# A nanobody against TusB

Our target was the sulfurtransferase complex subunit TusB from Neptuniibacter.

Target sequence: MTLHILNKSPSNTGVIKDMLQAVSENDSILMMEDAAYFVLEAHVAVFGSLPKSVQLYALSPDIEARGLSSKTPSIITLIDDKGFVQLCCDNSKTVSWF

Starting nanobody, numbered sequentially along the chain: QVKLQESGGGLVQPGGSLRLSCASSVPISSYIFSGWYRQAPGKQRELVAGIARSGRTFYADSVKGRFTISRDDAKNTVFLQMNSLTTEDTAVYYCNALVQLGMEVDRYWGQGTQVTVSS

Computed backbone of the complex, before any changes:
């Protein structure tokens, strides 16, 4: 199981396309920094083609800093820095899409 | 290949201060997240302070207001300033980093430095 971490905003369509092609069943995606904007309704649909076993996370400090707490859909799990390091430990491999 | 080396631990009286350093063999600009963990005898290792690439900091509730994490990219070093120490802070302190090496992200640990708070 691989953890994919993404820090690019939705405008970075090439990086997002590359990441989505590399994601497999039971993988996880963590959105941090400007990738927090993927929680918005206009952007979250990009993940719709992924297997249903893929878990979606966003880093809560980045969500809060951008005022996105009330706009985060239930399919995205918010985690803090403690949860982030635990998620890295729970996956056998971590890959960055920066 | 990435090496982390802690220093600055030791024996200190309650109410005292220590500054821990974690020197890196690679530029700390490659860190996604770095932090200090501690493990007291018979307890699980816990994250007490962390710093993200953006500069955002995290502190466990037990150390908020007493501990300050910082980084100095020019020195390739992450620091933990520990003030108002109590016996509850006695532990081995480990630095840790999530390091971006190309597309892969790997975790690295230091060897640990003992902090003992005793009168």
């Amino acid at each position: 199981m691989t953890l994919h971490i993404l820090n690019k905003s939705p405008s970075n369509t090439g990086v997002i396309k590359d990441m989505l092609q590399a994601v497999s069943e039971n993988d996880s995606i963590l959105m941090m920094e400007d990738a927090a904007y993927f929680v918005l309704e206009a952007h979250v649909a990009v993940f719709g083609s992924l297997p249903k076993s893929v878990q979606l996370y966003a880093l809560s400090p980045d969500i809060e800093a951008r005022g996105l707490s009330s706009k985060t859909p239930s399919i995205i799990t918010l985690i803090d820095d403690k949860g982030f390091v635990q998620l890295c430990c729970d996956n056998s491999k971590t890959v960055s899409w920066f | 290949q990435v090496k982390l080396q802690e220093s600055g631990g030791g024996l200190v009286q309650p109410g005292g201060s220590l500054r821990l350093s974690c020197a890196s063999s690679v530029p700390i600009s490659s860190y996604i997240f770095s932090g200090w963990y501690r493990q007291a005898p018979g307890k699980q290792r816990e994250l007490v302070a962390g710093i993200a690439r953006s500069g955002r900091t995290f502190y466990a509730d037990s150390v908020k207001g007493r501990f300050t994490i910082s980084r100095d990219d020019a020195k390739n070093t992450v620091f933990l300033q520990m003030n108002s120490l109590t016996t509850e802070d006695t532990a081995v302190y480990y630095c840790n980093a999530l390091v971006q090496l190309g597309m892969e992200v790997d975790r690295y640990w230091g060897q640990g430095t003992q902090v003992t708070v005793s009168s």

The structures and binding effects here are all predictions, not measurements, and may be mistaken.

## Design 1

We began in CDR1 with Ser30→Ile, which was predicted to be neutral. Neither side chain made lasting contact with the target, so the extra hydrophobic surface had nothing to rest against. The starting nanobody remained the incumbent, our best design so far.

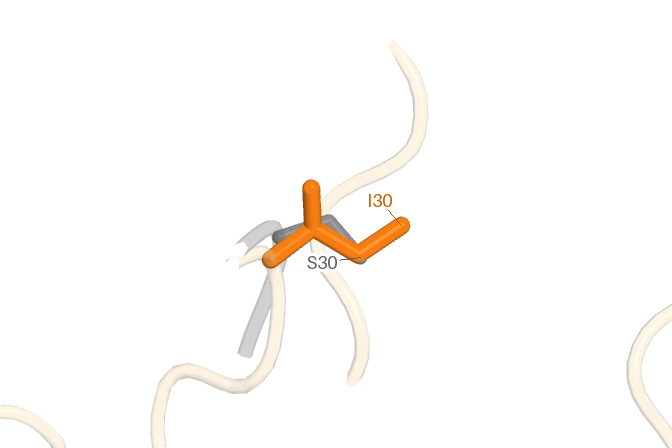
Ser30→Ile, with no target residue near enough to draw; close-ups show old side chains in gray, new ones in orange and target residues in blue. Each close-up shows one of several predicted models, with close polar atoms joined by dashes; some don't hold up in repeat predictions, and the text doesn't count them.

## Design 2

Together, Phe33→Ala in CDR1 and Arg53→Asn in CDR2 were predicted to be very harmful. Phe33 had rested on the target's Asp81 and Val85, while Arg53 formed a salt bridge with its Glu33 and leaned on its Phe98. With both shortened, no reliable binding pose emerged. Either loss could have been responsible.

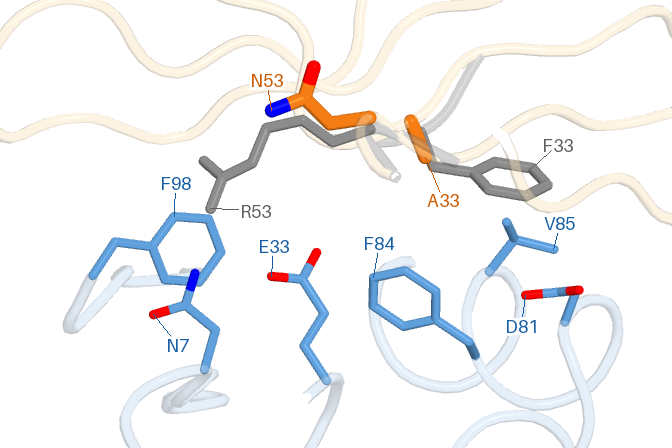
Phe33→Ala and Arg53→Asn, overlaid on the earlier pose, near target Glu33, Asp81, Val85 and Phe98.

## Design 3

Ala52→Leu, in CDR2, was predicted to be beneficial. Alanine had made no stable contact, whereas leucine reached the target's helical Asp81 and Phe84. The binder's Phe33 and Leu98, respectively, let go of those residues, but filling the space with a larger hydrophobic group apparently outweighed that. This became the incumbent.

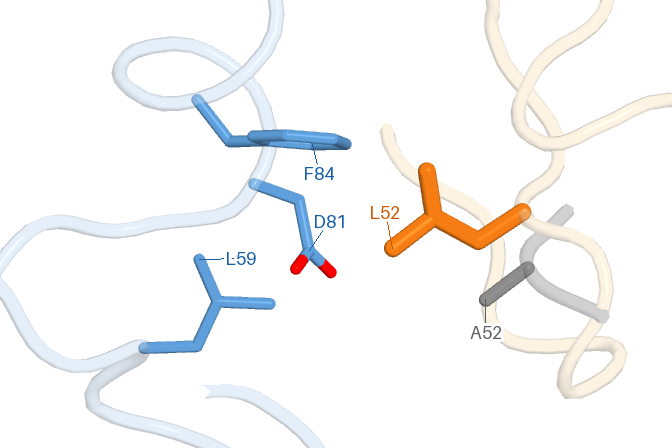
Ala52→Leu beside target Leu59, Asp81 and Phe84.

## Design 4

Pairing Arg56→Lys in CDR2 with Arg107→Tyr in CDR3 scored far below the incumbent. Arg56 had formed salt bridges with the target's Asp62 and Asp81, while Arg107 only grazed a target helix. The variant had no dependable pose. Lysine keeps the charge but lacks arginine's broad hydrogen-bonding tip, which may have mattered, although tyrosine could share the blame.

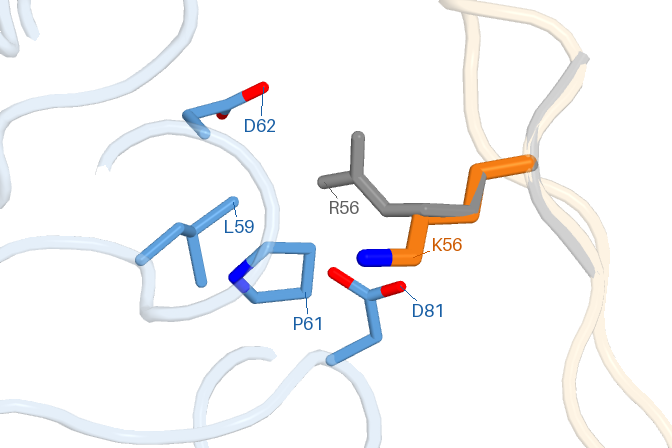
Arg56→Lys, overlaid on the earlier pose, near target Pro61, Asp62 and Asp81.

## Design 5

Next came Ile32→Phe in CDR1 with Gly102→His in CDR3, predicted to be strongly deleterious. Phenylalanine kept isoleucine's contacts with target Ile5, Phe84 and Phe98 and added Ser96, against which the binder's Gln100 stopped packing. Histidine, like glycine, merely brushed that serine. Crowding, or the loss of glycine's flexibility, might explain the result.

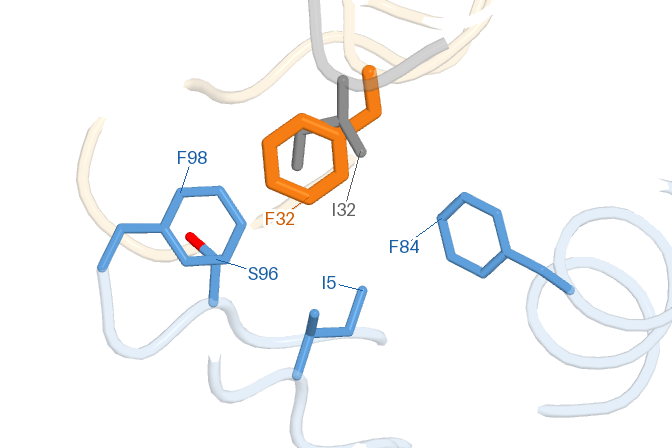
Ile32→Phe among target Ile5, Phe84, Ser96 and Phe98.

## Design 6

On its own, Phe33→Lys was predicted to be very harmful. The CDR1 ring had lain against the target's Val85, and with lysine the model could not place the nanobody confidently. A charged group probably suited this hydrophobic spot poorly.

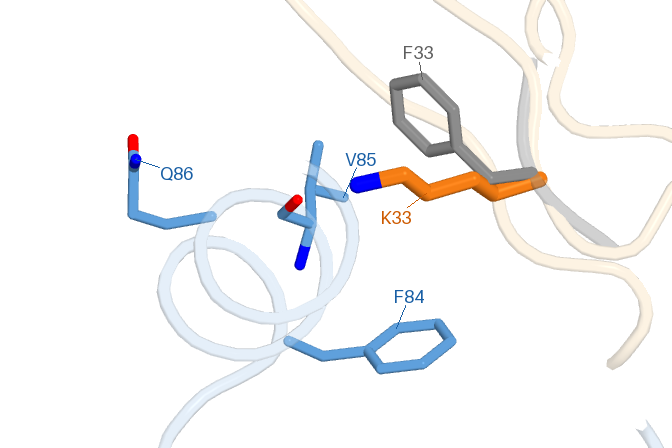
Phe33→Lys, overlaid on the earlier pose, near target Phe84, Val85 and Gln86.

## Design 7

At the same position, Phe33→Val was predicted to be harmless. Valine still touched target Val85, and the binder's Leu47, Tyr59 and Asp61 picked up contacts with target Lys82. So a small hydrophobic side chain seemed able to stand in for the ring. With no clear gain, the incumbent kept Phe33.

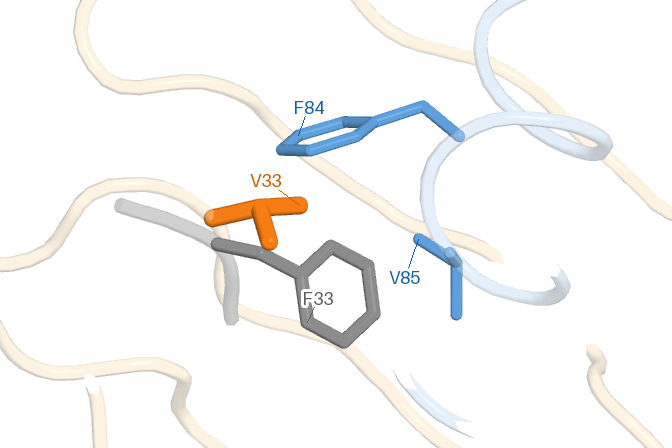
Phe33→Val beside target Phe84 and Val85.

## Design 8

Val105→Met, in CDR3, scored well below the incumbent, by a large margin. Both residues hydrogen-bonded backbone to backbone with the target's strand residue Thr94. Methionine also stretched to target Ile5, Ser96 and Phe98, while the binder's Ile32 lost its hold on Ile5. The longer chain may have intruded on a neighbor's space, and valine is also a more natural fit for strand geometry.

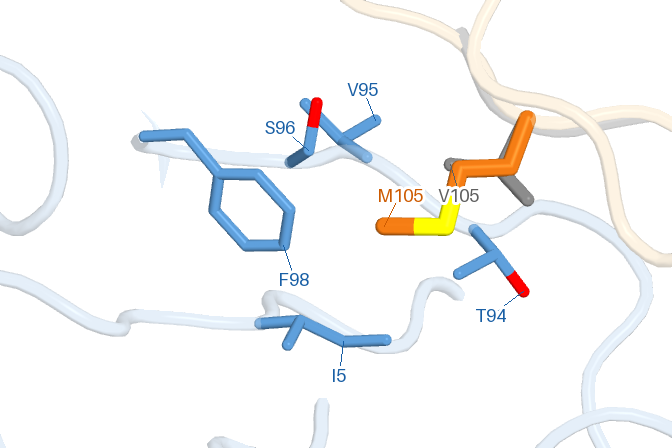
Val105→Met near target Ile5, Thr94, Ser96 and Phe98.

## Design 9

Phe58→Asn in CDR2 and Arg107→Met in CDR3 were jointly predicted to be harmful. Phenylalanine had covered target Asp81 and Lys82; asparagine hydrogen-bonded to Asp81 but no longer packed against Lys82. Methionine settled on target Cys89, and the binder's Ile32 slipped off target Ile5. Perhaps the new contacts could not repay the lost packing, but we could not separate the substitutions.

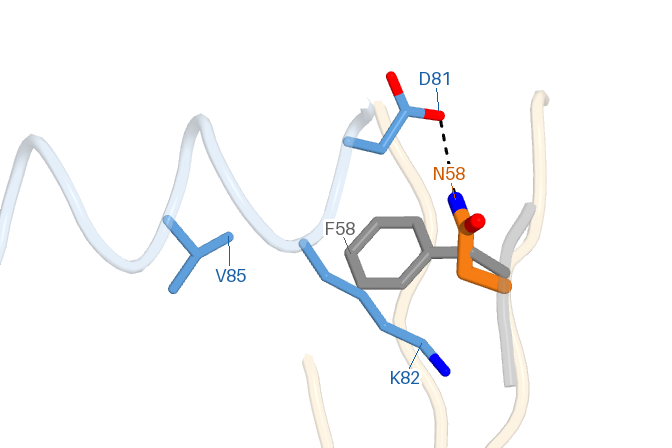
Phe58→Asn beside target Asp81, Lys82 and Val85.

## Design 10

The combination of Arg56→Gln and Gly102→Arg was predicted to be severely deleterious. No trustworthy pose was found. Uncharged glutamine could not reproduce the salt bridges to target Asp62 and Asp81, and the new arginine put bulk where glycine had just skimmed target Ser96. Both were plausible causes.

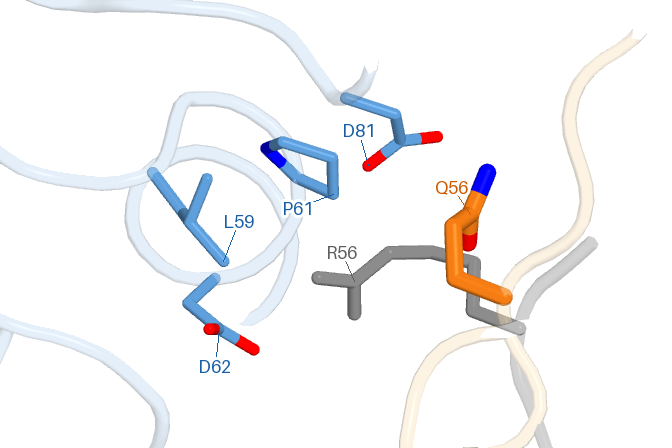
Arg56→Gln near target Pro61, Asp62 and Asp81.

## Design 11

Back in CDR2, Leu52→Met scored above the incumbent and replaced it. Methionine touched the same target residues as leucine, Asp81 and Phe84, and the binder's Gln100 regained contact with target Phe98. The flexible, unbranched chain may have fitted more comfortably, though the contacts hardly distinguished the two.

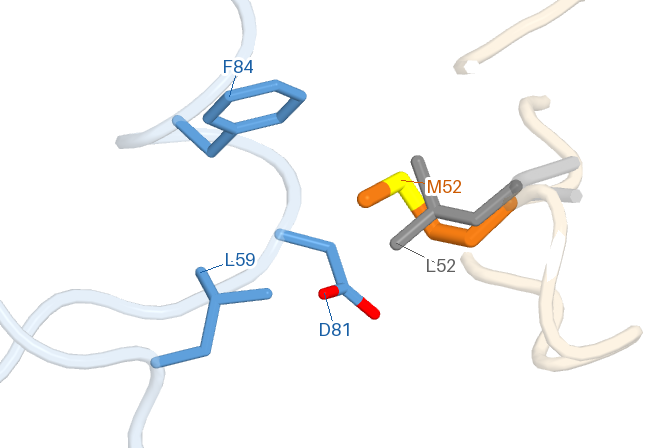
Leu52→Met beside target Leu59, Asp81 and Phe84.

## Design 12

Two CDR3 substitutions, Leu98→His and Met103→Arg, were together predicted to be helpful. Histidine retained leucine's contact with target Cys88. Arginine gave up methionine's packing on target Val95, but kept Trp97 and the existing bonds to Ser96, and added a hydrogen bond to that serine's backbone. The binder's Arg107 also settled against target Cys89. The extra bond may have contributed, but neither substitution was tested alone. Both entered the new incumbent.

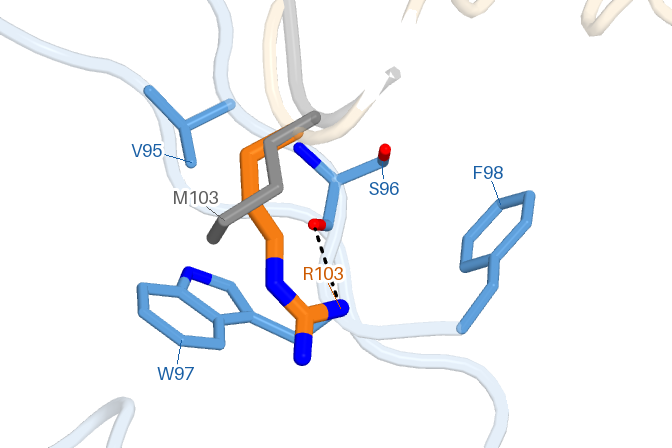
Met103→Arg along target Val95, Ser96, Trp97 and Phe98.

## Design 13

With Tyr59→Arg in CDR2 and Val105→His in CDR3, the design scored far below the incumbent. Tyr59's backbone hydrogen bond to target Lys82 disappeared. Histidine stayed paired with target Thr94 and hydrogen-bonded to Ser96, but the binder's Gln100 lost its own bond to that serine, and Ile32 again left target Ile5. This echoed methionine at 105 and suggested crowding, though Arg59 may also have cost something.

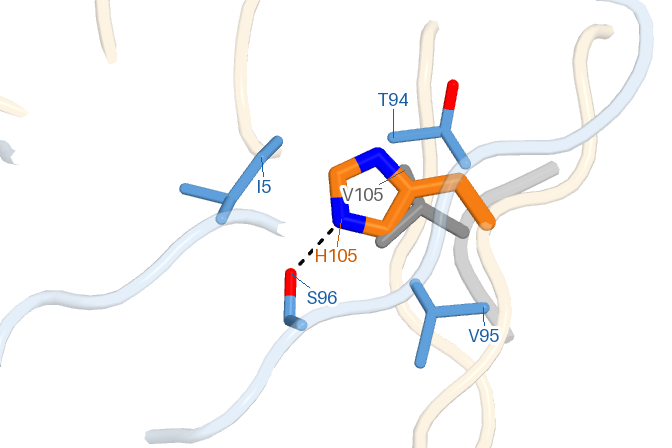
Val105→His near target Ile5, Thr94, Val95 and Ser96.

## Design 14

Arg53→Lys plus Arg56→Glu, both in CDR2, was predicted to be highly deleterious. Lysine lost the salt bridge to target Glu33 and made only glancing contact with Phe98. Glutamate forfeited the bridges to target Asp62 and Asp81 and brought its negative charge close to Asp81. Repulsion probably compounded the missing attractions.

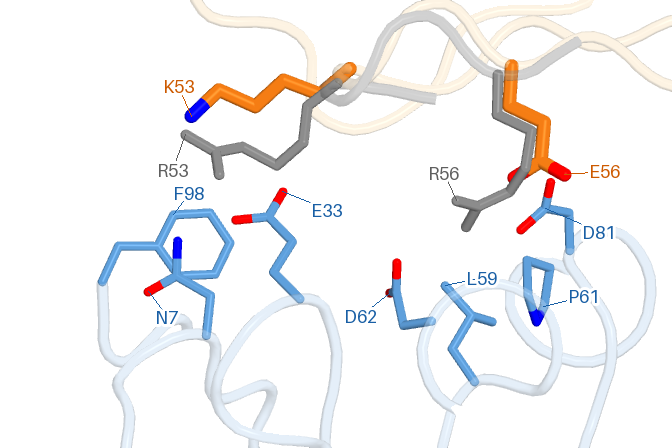
Arg53→Lys and Arg56→Glu near target Glu33, Asp62, Asp81 and Phe98.

## Design 15

For Glu104→Val in CDR3, the prediction was neutral. Glutamate had formed a salt bridge with target Lys93, while valine only brushed Thr94. That bridge evidently added little, perhaps because water competed for both charges. The incumbent kept its glutamate.

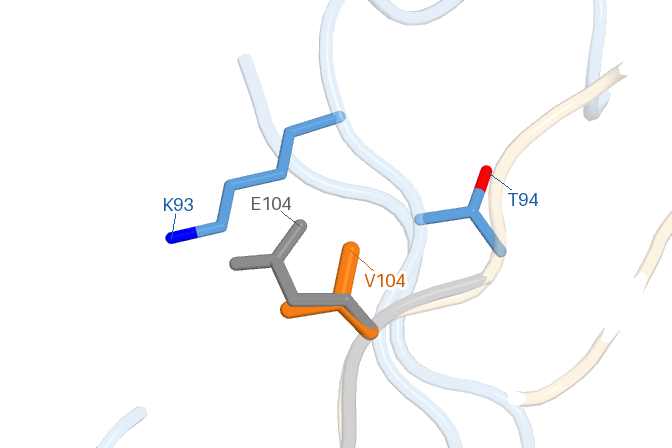
Glu104→Val beside target Lys93 and Thr94.

## Design 16

Arg56→Gly together with Arg103→Ile was predicted to be very harmful. Glycine removed the salt bridges to target Asp62 and Asp81. Isoleucine preserved the main-chain pairing with target Ser96, but lost arginine's extra hydrogen bond and its contact with Trp97. Both CDR2 and CDR3 gave up interactions, so the cost could not be assigned to one.

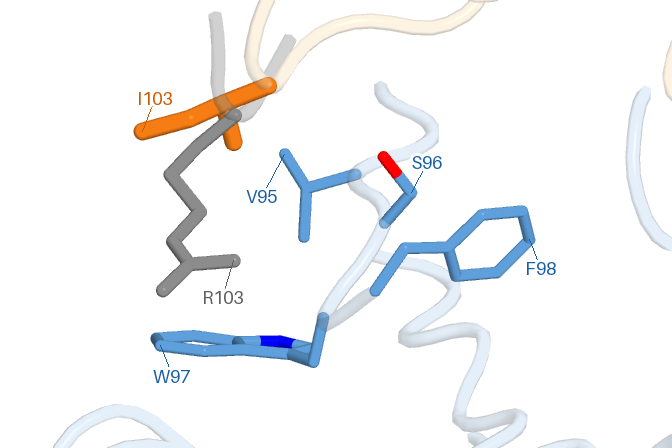
Arg103→Ile along target Val95, Ser96, Trp97 and Phe98.

## Design 17

In CDR1, Ile32→Asn with Phe33→His fell far below the incumbent's score. Asparagine scarcely reached target Ile5 and Phe84, and lost Phe98. Histidine kept target Val85 and added Cys88, while contacts shifted in both other binding loops. Making both side chains more polar probably weakened the fit to this hydrophobic patch.

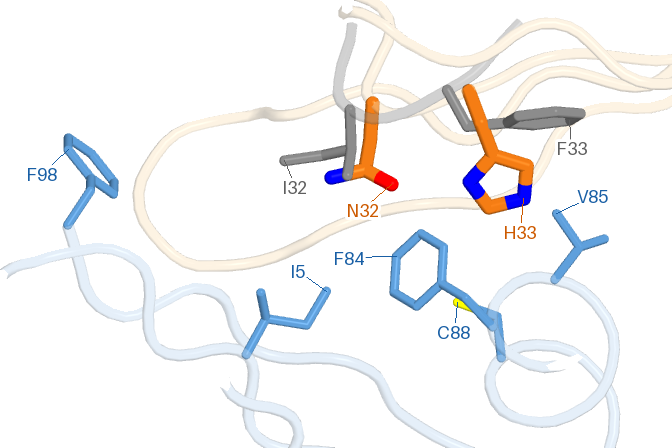
Ile32→Asn and Phe33→His near target Ile5, Phe84, Val85, Cys88 and Phe98.

## Design 18

Arg56→Ala, alone, was predicted to be strongly deleterious. Alanine still touched target Pro61, but the salt bridges to Asp62 and Asp81 were gone, as was the bond from the binder's Tyr59 to target Lys82. Added CDR1 packing did not compensate. This isolated the importance of Arg56, most likely as a partner for the two aspartates.

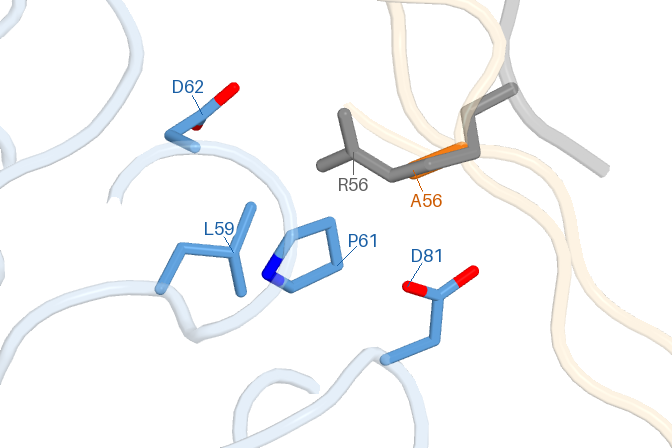
Arg56→Ala near target Pro61, Asp62 and Asp81.

## What the predictions favored

The overall best was design 12, carrying Ala52→Met, Leu98→His and Met103→Arg. It scored far above the starting nanobody, with a confidently modelled interface.

Final sequence: QVKLQESGGGLVQPGGSLRLSCASSVPISSYIFSGWYRQAPGKQRELVAGIMRSGRTFYADSVKGRFTISRDDAKNTVFLQMNSLTTEDTAVYYCNAHVQLGREVDRYWGQGTQVTVSS

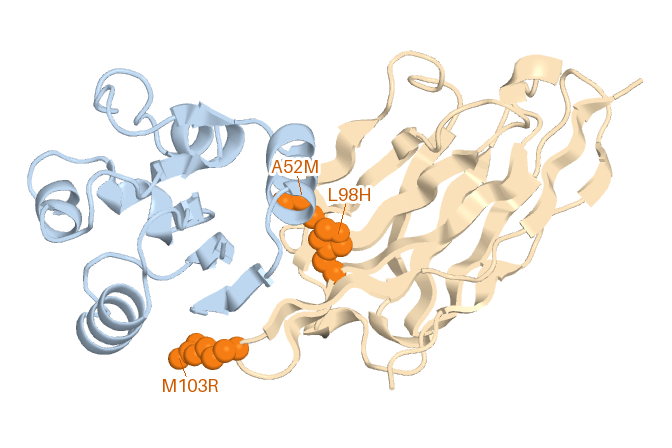
The final complex, with the target in pale blue, the binder in pale orange and side chains that differ from the start as orange spheres.

So what did TusB want? On its acidic side, the predictions favored arginine at binder position 56, bridging target Asp62 and Asp81. Every design that replaced it scored far lower. Arg53, facing target Glu33, also looked worth keeping, though it was never changed alone.

Around the target's Phe84 and Val85, they favored hydrophobic side chains: methionine over leucine over alanine at binder position 52, phenylalanine or valine at 33, and, on evidence from paired substitutions, isoleucine at 32 and phenylalanine at 58.

Along the target's strand, they favored CDR3 backbone bonds to Thr94 and Ser96, with compact valine at binder position 105 and arginine at 103, the latter in company with His98. Binder positions 30 and 104 tolerated the substitutions tried.

The things to avoid were lysine at binder position 33, extra bulk at 105 and the loss of Arg56, and, less certainly, a larger or polar residue at 32 or a replacement for Gly102. Gaining contacts did not by itself improve predicted binding, particularly when a neighbor lost its own.